# Designing a minibinder against a Phytophthora RxLR effector

An arginine reaches out from the edge of a largely hydrophobic, helical patch on the target, an RxLR effector protein from Phytophthora parasitica. A 93-residue minibinder starts with its first and third helices against this patch. All structures and outcomes here are computed predictions, with no bench measurement behind them.

Target sequence: MRIKSWVKAKKTDDYVLTKLKLNELSDIALMEHAKFKIFEQFKIAGWLKEQATTTKAWKDLGLDRLSVAEVLEAAAFSTYVQYVLALNEKAKKIDFHNWKTLLGGGSETEFLVKVTTLVRKGRGITDLKLMVGSGSRSLEQEHNSIESPFVT

Starting binder: MSSSESLKLFLLLIIEVALERIEKGEDVDSEDALDEILEEAKEKLKDAYEENAEGEDSKEDAEEAYNEFVAKLEANSDKIKEILRLFLKLFLR

Computed backbone of the complex, before any changes:
Amino acid sequence: MRIKSWVKAKKTDDYVLTKLKLNELSDIALMEHAKFKIFEQFKIAGWLKEQATTTKAWKDLGLDRLSVAEVLEAAAFSTYVQYVLALNEKAKKIDFHNWKTLLGGGSETEFLVKVTTLVRKGRGITDLKLMVGSGSRSLEQEHNSIESPFVT
Amino acid sequence: MSSSESLKLFLLLIIEVALERIEKGEDVDSEDALDEILEEAKEKLKDAYEENAEGEDSKEDAEEAYNEFVAKLEANSDKIKEILRLFLKLFLR
């Protein structure tokens, strides 16, 4: 398996799934297949190389279209958590650029999932509150509905 | 504070209150416990609005902004409780 080669060549998900012989499987069979972990590693390596936000990973995995209950049951949930942890490992020091990647954007559901993941790994709540208060106001210029504090 | 910042801060305050209860061995998953966690988080949010009043120059303006935001939270209380239950499932798992 050449995960680095596939990432460097910018191979599609469909190409990689076909090479792993995962492209014809039902969702259940896919998740149980021994090579599914290899596909997950391909996705994570690609996101790390392009410095993708957690929100991009959330959307790439289709989690943005699921209800809260469905997120917990999705096979892709584990892939998202692994990416958050991989970013956290690379960001051993707190700085603005790494916090943009981890905390920028996203729905309330995604924010809760990634913050919970970080807290379980030992990130301090005080640090997270500081970054929300000082950094995200000027750096998060996403267009939201004026009257809606909740984004699905 | 913007609505997006207030919501993110409120979610972090929920997590903080829930973690304090877990550390003390207190109940976190009964309906009464969820209500208590949410109320304490709202009190902490009020304090944050008052401390962040520098831009508006008065506590009266901060209290009005806080009350407006809390009204939106209460209109969405079922979703907020679902979010708190999600945190508990993820954290205690």

Mutations are always in the binder, and three-letter names denote target residues unless marked otherwise. Each variant is built on, and compared with, the best design so far.

## Variant 1

Isoleucine 15 to leucine changes a contact with Leu112, Val115 and Ile125, and isoleucine 83 to valine one with Glu108 and Leu112. Phenylalanine 69 to histidine involves no steady contact. Predicted binding goes down. The leucine keeps only Ile125 and the valine only Leu112, so thinner packing may be responsible.

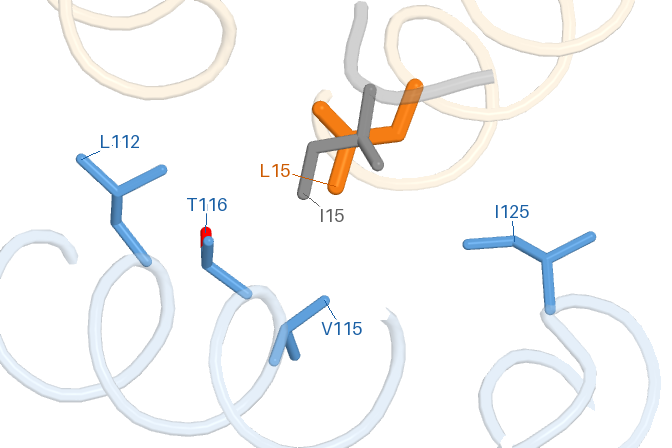
Isoleucine 15 to leucine near Leu112, Val115 and Ile125, with the old side chain gray, the new one orange and target residues blue. In every panel, a dashed line is a polar contact in that particular model; a bond that most other predictions lack is treated as absent in the text.

## Variant 2

The mutations are lysine 8 to threonine, glutamate 16 to asparagine, leucine 73 to glutamine and phenylalanine 91 to arginine. The old residues respectively pack on Phe111 and Val132, pair with Lys129, graze Phe150 and meet Arg120. Our model suggests that the set severely hinders recognition. No reliable pose emerges; losing a salt bridge and placing positive charge beside Arg120 are plausible causes.

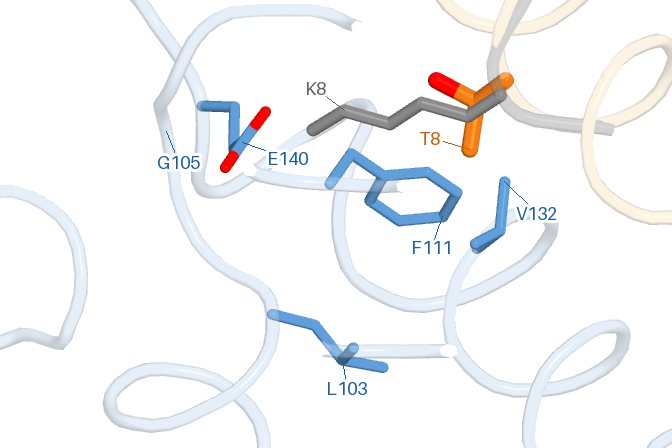
Lysine 8 to threonine, laid onto the earlier pose near Phe111 and Val132.

## Variant 3

Leucine 12 to isoleucine alters a residue among Phe111, Val115, Leu128, Lys129 and Val132. Phenylalanine 91 to tyrosine sits against Arg120, while aspartate 29 to threonine has no steady partner. Once these are made, the predicted interaction is essentially preserved. The isoleucine trades Val115 for Ile125 and the tyrosine adds Val119, consistent with conservative substitutions.

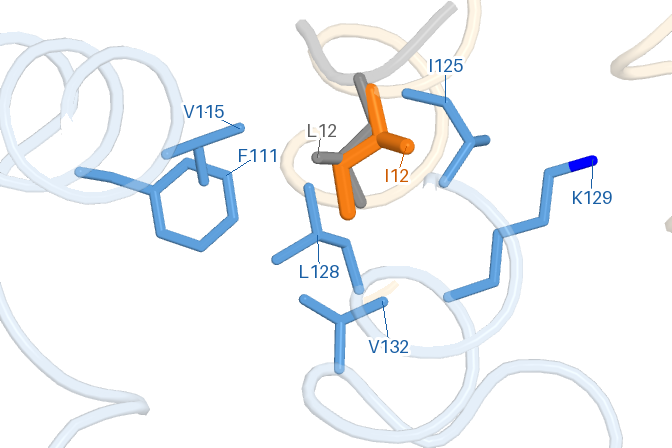
Leucine 12 to isoleucine among Phe111, Val115, Ile125 and Leu128.

## Variant 4

Leucine 12 to lysine comes with lysine 72 to arginine, which starts out grazing Phe150, and leucine 90 to methionine, at a position touching Leu72, Phe77, Val113 and Thr116. For the complex, this is predicted to be a strongly affinity-reducing change. The binder's placement becomes uncertain, perhaps because position 12 brings a charge into a hydrophobic cluster beside Lys129.

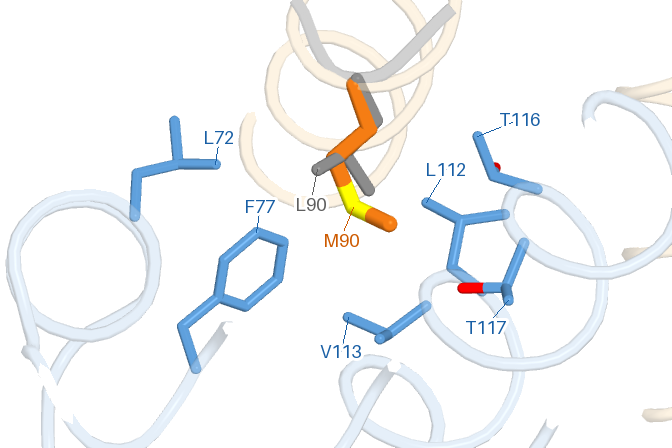
Leucine 90 to methionine near Leu72, Phe77, Val113 and Thr116.

## Variant 5

Leucine 12 to methionine and isoleucine 15 to phenylalanine change two neighbors of Val115. Glutamate 82 to alanine affects a Val68 contact, and phenylalanine 87 to tyrosine affects Leu112 and Thr116 contacts. Modelled affinity is far lower. No dependable pose is found, so crowding around Val115 is only a guess.

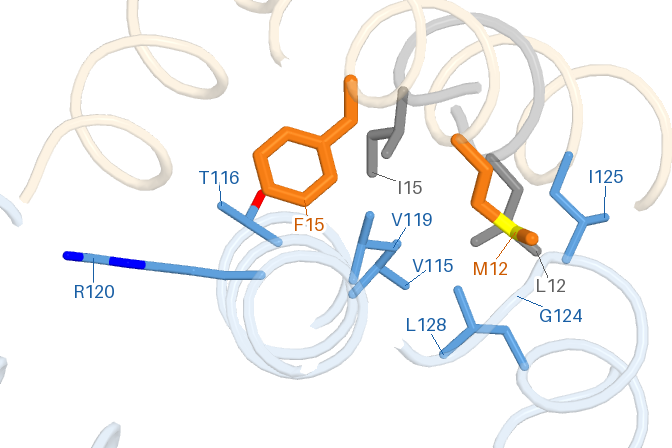
Leucine 12 to methionine and isoleucine 15 to phenylalanine near Val115, Ile125 and Leu128.

## Variant 6

Glutamate 5 to leucine replaces a residue brushing Val132 and Ser136, leucine 9 to tyrosine one lying on Lys129, and leucine 12 to isoleucine returns to the Phe111 cluster. Predicted binding goes up, and all three are carried forward. In a shifted pose, the leucine reaches Trp99, the tyrosine stays on Lys129, and binder Lys8 hydrogen-bonds to the Gly105 backbone. Since variant 3 includes the isoleucine without benefit, the other two mutations may matter more.

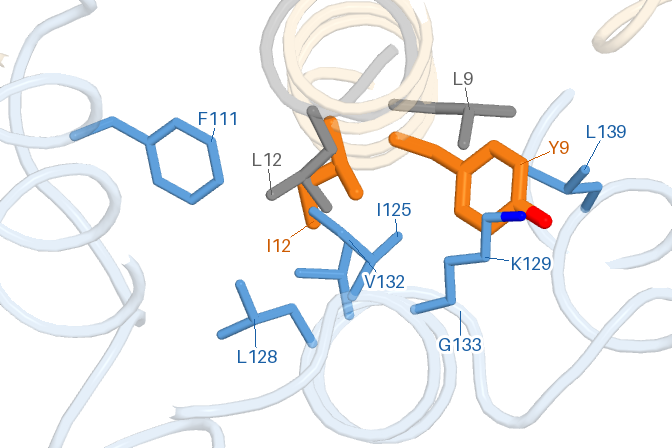
Leucine 12 to isoleucine and leucine 9 to tyrosine near Phe111, Lys129 and Val132.

## Variant 7

This variant combines leucine 7 to methionine (touching Glu108 and Pro149), glutamate 16 to tyrosine (Ile125 and Lys129), phenylalanine 69 to methionine (no steady partner) and leucine 86 to glycine (Val68 and Thr109). Our model suggests that they hinder recognition. The tyrosine gains packing and hydrogen bonds to the Arg123 and Ile125 backbone, but the salt bridge disappears and positions 7 and 86 lose their hold. Glycine may also loosen the helix.

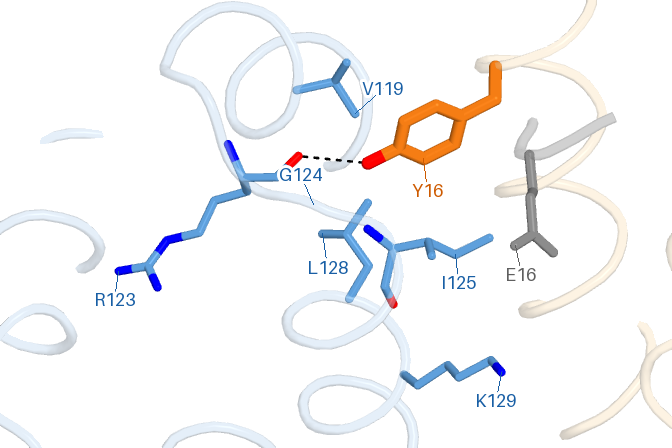
Glutamate 16 to tyrosine near Val119, Arg123, Ile125 and Lys129.

## Variant 8

Serine 3 to tyrosine changes a free loop residue. Lysine 8 to isoleucine replaces a partner of Phe111 and the Leu103 and Gly105 backbone, and leucine 90 to tryptophan a partner of Leu72, Val113, Thr116 and Arg120. Once these are made, the modelled interaction is badly undermined. The tryptophan adds Phe77, Val81 and Thr117, but the pose moves and the lysine's hydrogen bonds vanish. Their loss, or the ring's bulk, may outweigh the added packing.

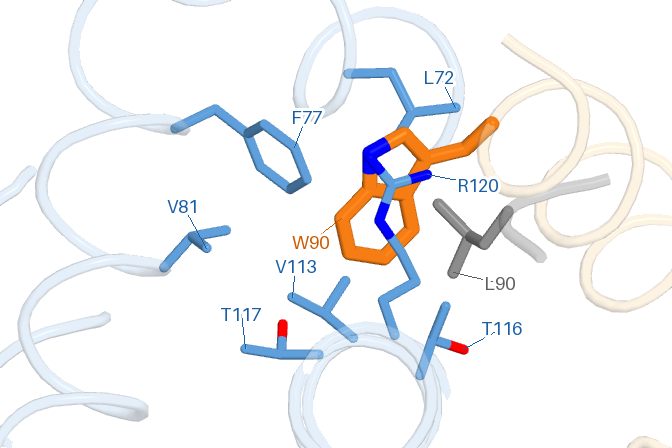
Leucine 90 to tryptophan among Leu72, Phe77, Val81 and Arg120.

## Variant 9

Isoleucine 15 to valine sits on Val115, and leucine 86 to phenylalanine on Val68 and Thr109. Alanine 48 to valine and asparagine 52 to glutamate alter second-helix residues without steady contacts. The combination is predicted to be affinity-neutral. The phenylalanine adds Leu72, Leu112 and Val113 while binder Leu90 loses Leu72 and binder Leu19 loses Ile125, so gains and losses may cancel.

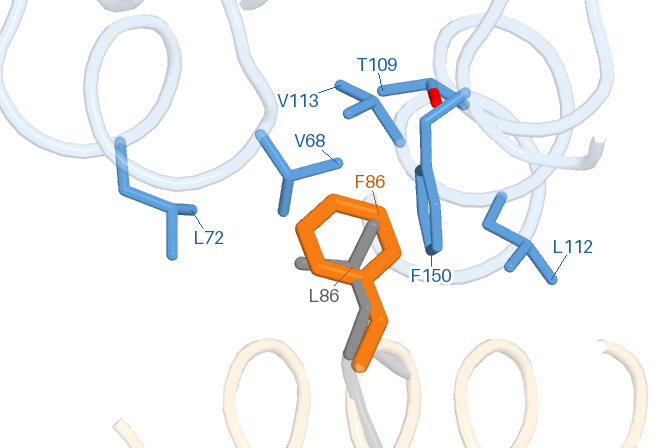
Leucine 86 to phenylalanine near Val68, Leu72, Thr109 and Leu112.

## Variant 10

Glutamate 16 to aspartate shortens the partner of Lys129, phenylalanine 87 to leucine removes a ring from Thr116, and leucine 73 to tyrosine has no steady contact. Computed affinity is much lower. The salt bridge survives, but the leucine turns to Leu112 and Val113, and binder positions 19, 83 and 90 lose contacts. Shorter side chains may force this shifted fit.

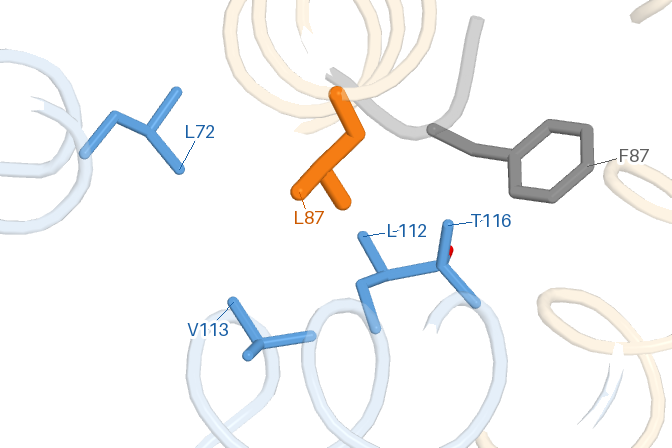
Phenylalanine 87 to leucine near Leu112, Val113 and Thr116.

## Variant 11

Leucine 7 to methionine lies by Glu108 and Pro149, leucine 90 to phenylalanine by Leu72, Val113, Thr116 and Arg120, and phenylalanine 91 to tyrosine by Thr116, Val119 and Arg120. Predicted binding goes up, and the three are kept. The pose shifts, the methionine retains Glu108, and the new phenylalanine extends to Phe77 and Thr117. The backbones of positions 90 and 91 now both hydrogen-bond to Arg120. Fuller packing around Arg120 is a likely reason, though no mutation is tested alone.

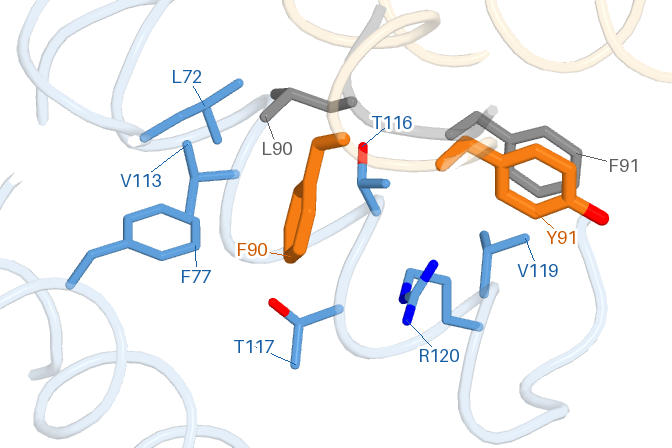
Leucine 90 to phenylalanine and phenylalanine 91 to tyrosine near Phe77, Thr116 and Arg120.

## Variant 12

Isoleucine 83 to tyrosine changes a contact with Leu112. Valine 17 to alanine, glutamate 56 to aspartate and aspartate 78 to glutamate involve no steady contacts. Our model suggests that the four enhance recognition, and they are carried forward. The tyrosine spans Glu108 and Leu112, and binder Lys8 gains a hydrogen bond to the Gly106 backbone. The broader ring may help, but indirect effects of the other mutations remain possible.

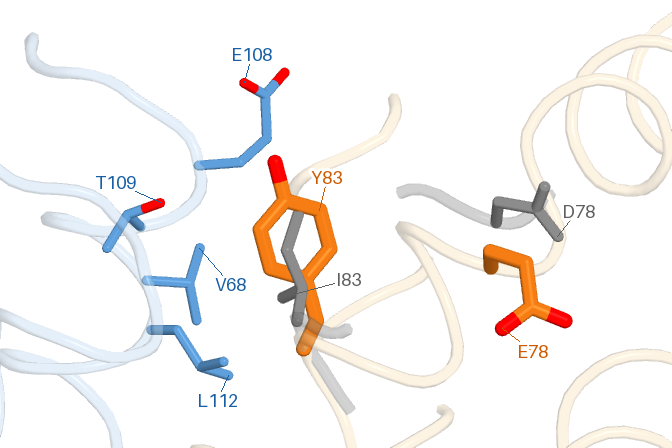
Isoleucine 83 to tyrosine and aspartate 78 to glutamate, with Val68, Glu108 and Leu112.

## Variant 13

Lysine 8 to histidine replaces the partner of Gly105 and Gly106, while phenylalanine 90 to tryptophan and tyrosine 91 to leucine replace both rings beside Arg120. Once these are made, the predicted interaction is sharply weakened. The histidine keeps only Phe111, the leucine touches only Thr116, and the tryptophan loses Thr117. As in variant 8, the cost of losing the lysine cannot be separated from that of adding tryptophan.

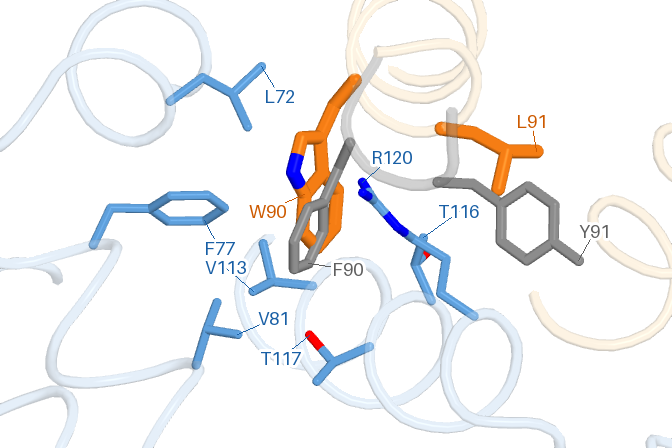
Phenylalanine 90 to tryptophan and tyrosine 91 to leucine near Phe77, Thr116 and Arg120.

## Variant 14

The mutations are lysine 8 to arginine (at the Gly105 loop), glutamate 16 to glutamine (paired with Lys129), lysine 79 to threonine (grazing Val68) and phenylalanine 90 to tyrosine (between Leu72 and Arg120). The set is modelled as affinity-neutral. The arginine adds backbone hydrogen bonds and a salt bridge to Glu108, and the tyrosine bonds to Thr117 but loses Val113. The Lys129 salt bridge becomes a hydrogen bond, possibly offsetting the gains.

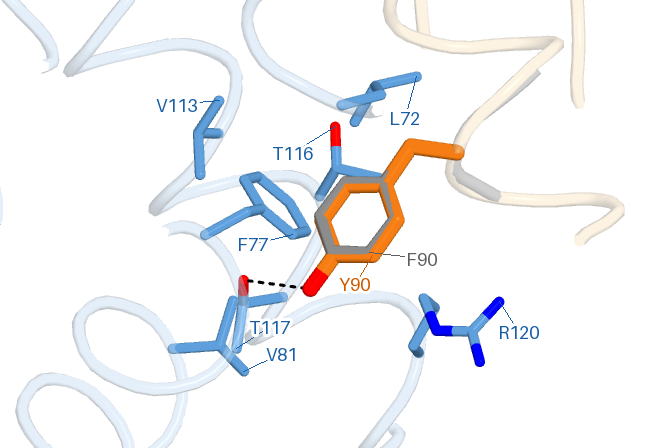
Phenylalanine 90 to tyrosine near Phe77, Val113, Thr117 and Arg120.

## Variant 15

Serine 6 to alanine (brushing Val132 and Glu140) and glutamate 82 to serine (on Val68) accompany phenylalanine 87 to tyrosine (on Leu112 and Thr116) and phenylalanine 90 to leucine (between Leu72 and Arg120). Predicted affinity is similar. All three third-helix positions lose contacts, but the pose shifts and binder Ser3 hydrogen-bonds to Gly106 and Glu108, which may compensate.

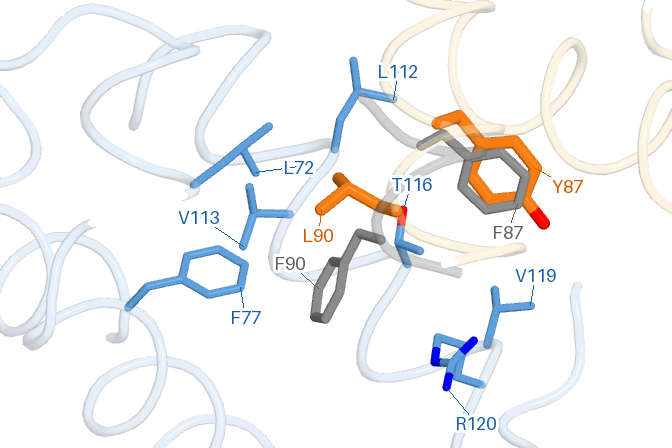
Phenylalanine 90 to leucine and phenylalanine 87 to tyrosine near Leu72, Leu112 and Thr116.

## Variant 16

Methionine 7 to tryptophan and tyrosine 83 to asparagine change two neighbors of Glu108, and phenylalanine 90 to glutamine changes the ring reaching Phe77 and Arg120. Predicted binding falls steeply. The tryptophan adds Pro149, but the asparagine touches only Val68 and the glutamine only Leu72. These polar side chains probably cover the hydrophobic surface poorly.

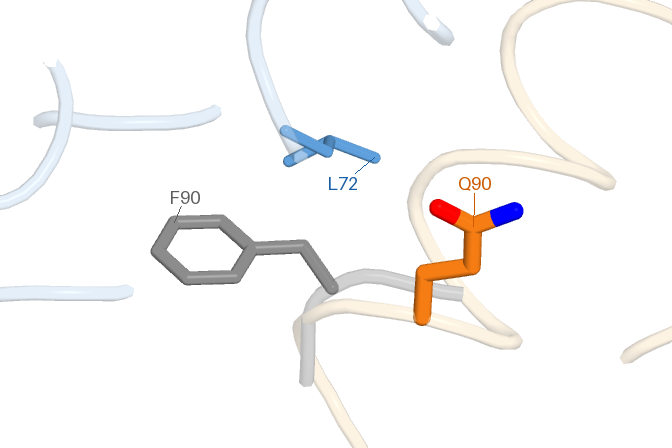
Phenylalanine 90 to glutamine beside Leu72, with the old binder laid onto the new pose.

## What this target wants

The best design is variant 12, which also carries the mutations of variants 6 and 11. Its interface is confidently modelled, and its predicted binding is far better than the starting design's.

Final binder: MSSSLSMKYFLILIIEAALERIEKGEDVDSEDALDEILEEAKEKLKDAYEENAEGDDSKEDAEEAYNEFVAKLEANSEKIKEYLRLFLKFYLR

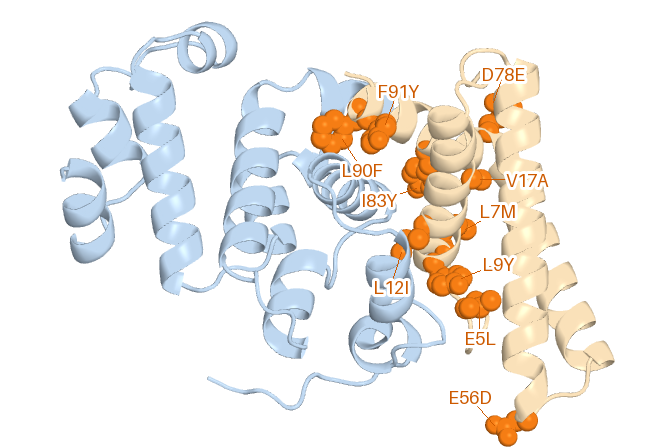
The final complex, with the target pale blue, the binder pale orange and side chains that differ from the start as orange spheres.

On the binder's first helix, the predictions favor lysine or arginine at position 8 for the Gly105 loop backbone, and branched hydrophobic residues at 12 and 15 for the surface around Phe111 and Val115. Tyrosine at 9 and glutamate at 16 suit Lys129, though glutamine at 16 appears tolerable.

On the third helix, they favor tyrosine at 83 over Glu108 and Leu112, a sizeable hydrophobic residue at 86, and single aromatic rings at 87, 90 and 91. These cover the stretch from Leu72 to Arg120, which hydrogen-bonds to the binder's backbone.

They argue against lysine at 12, glycine at 86, asparagine at 83, tryptophan or glutamine at 90, and nonaromatic residues at 91. Each warning comes from combined mutations, and extra contacts alone do not reliably improve predicted binding.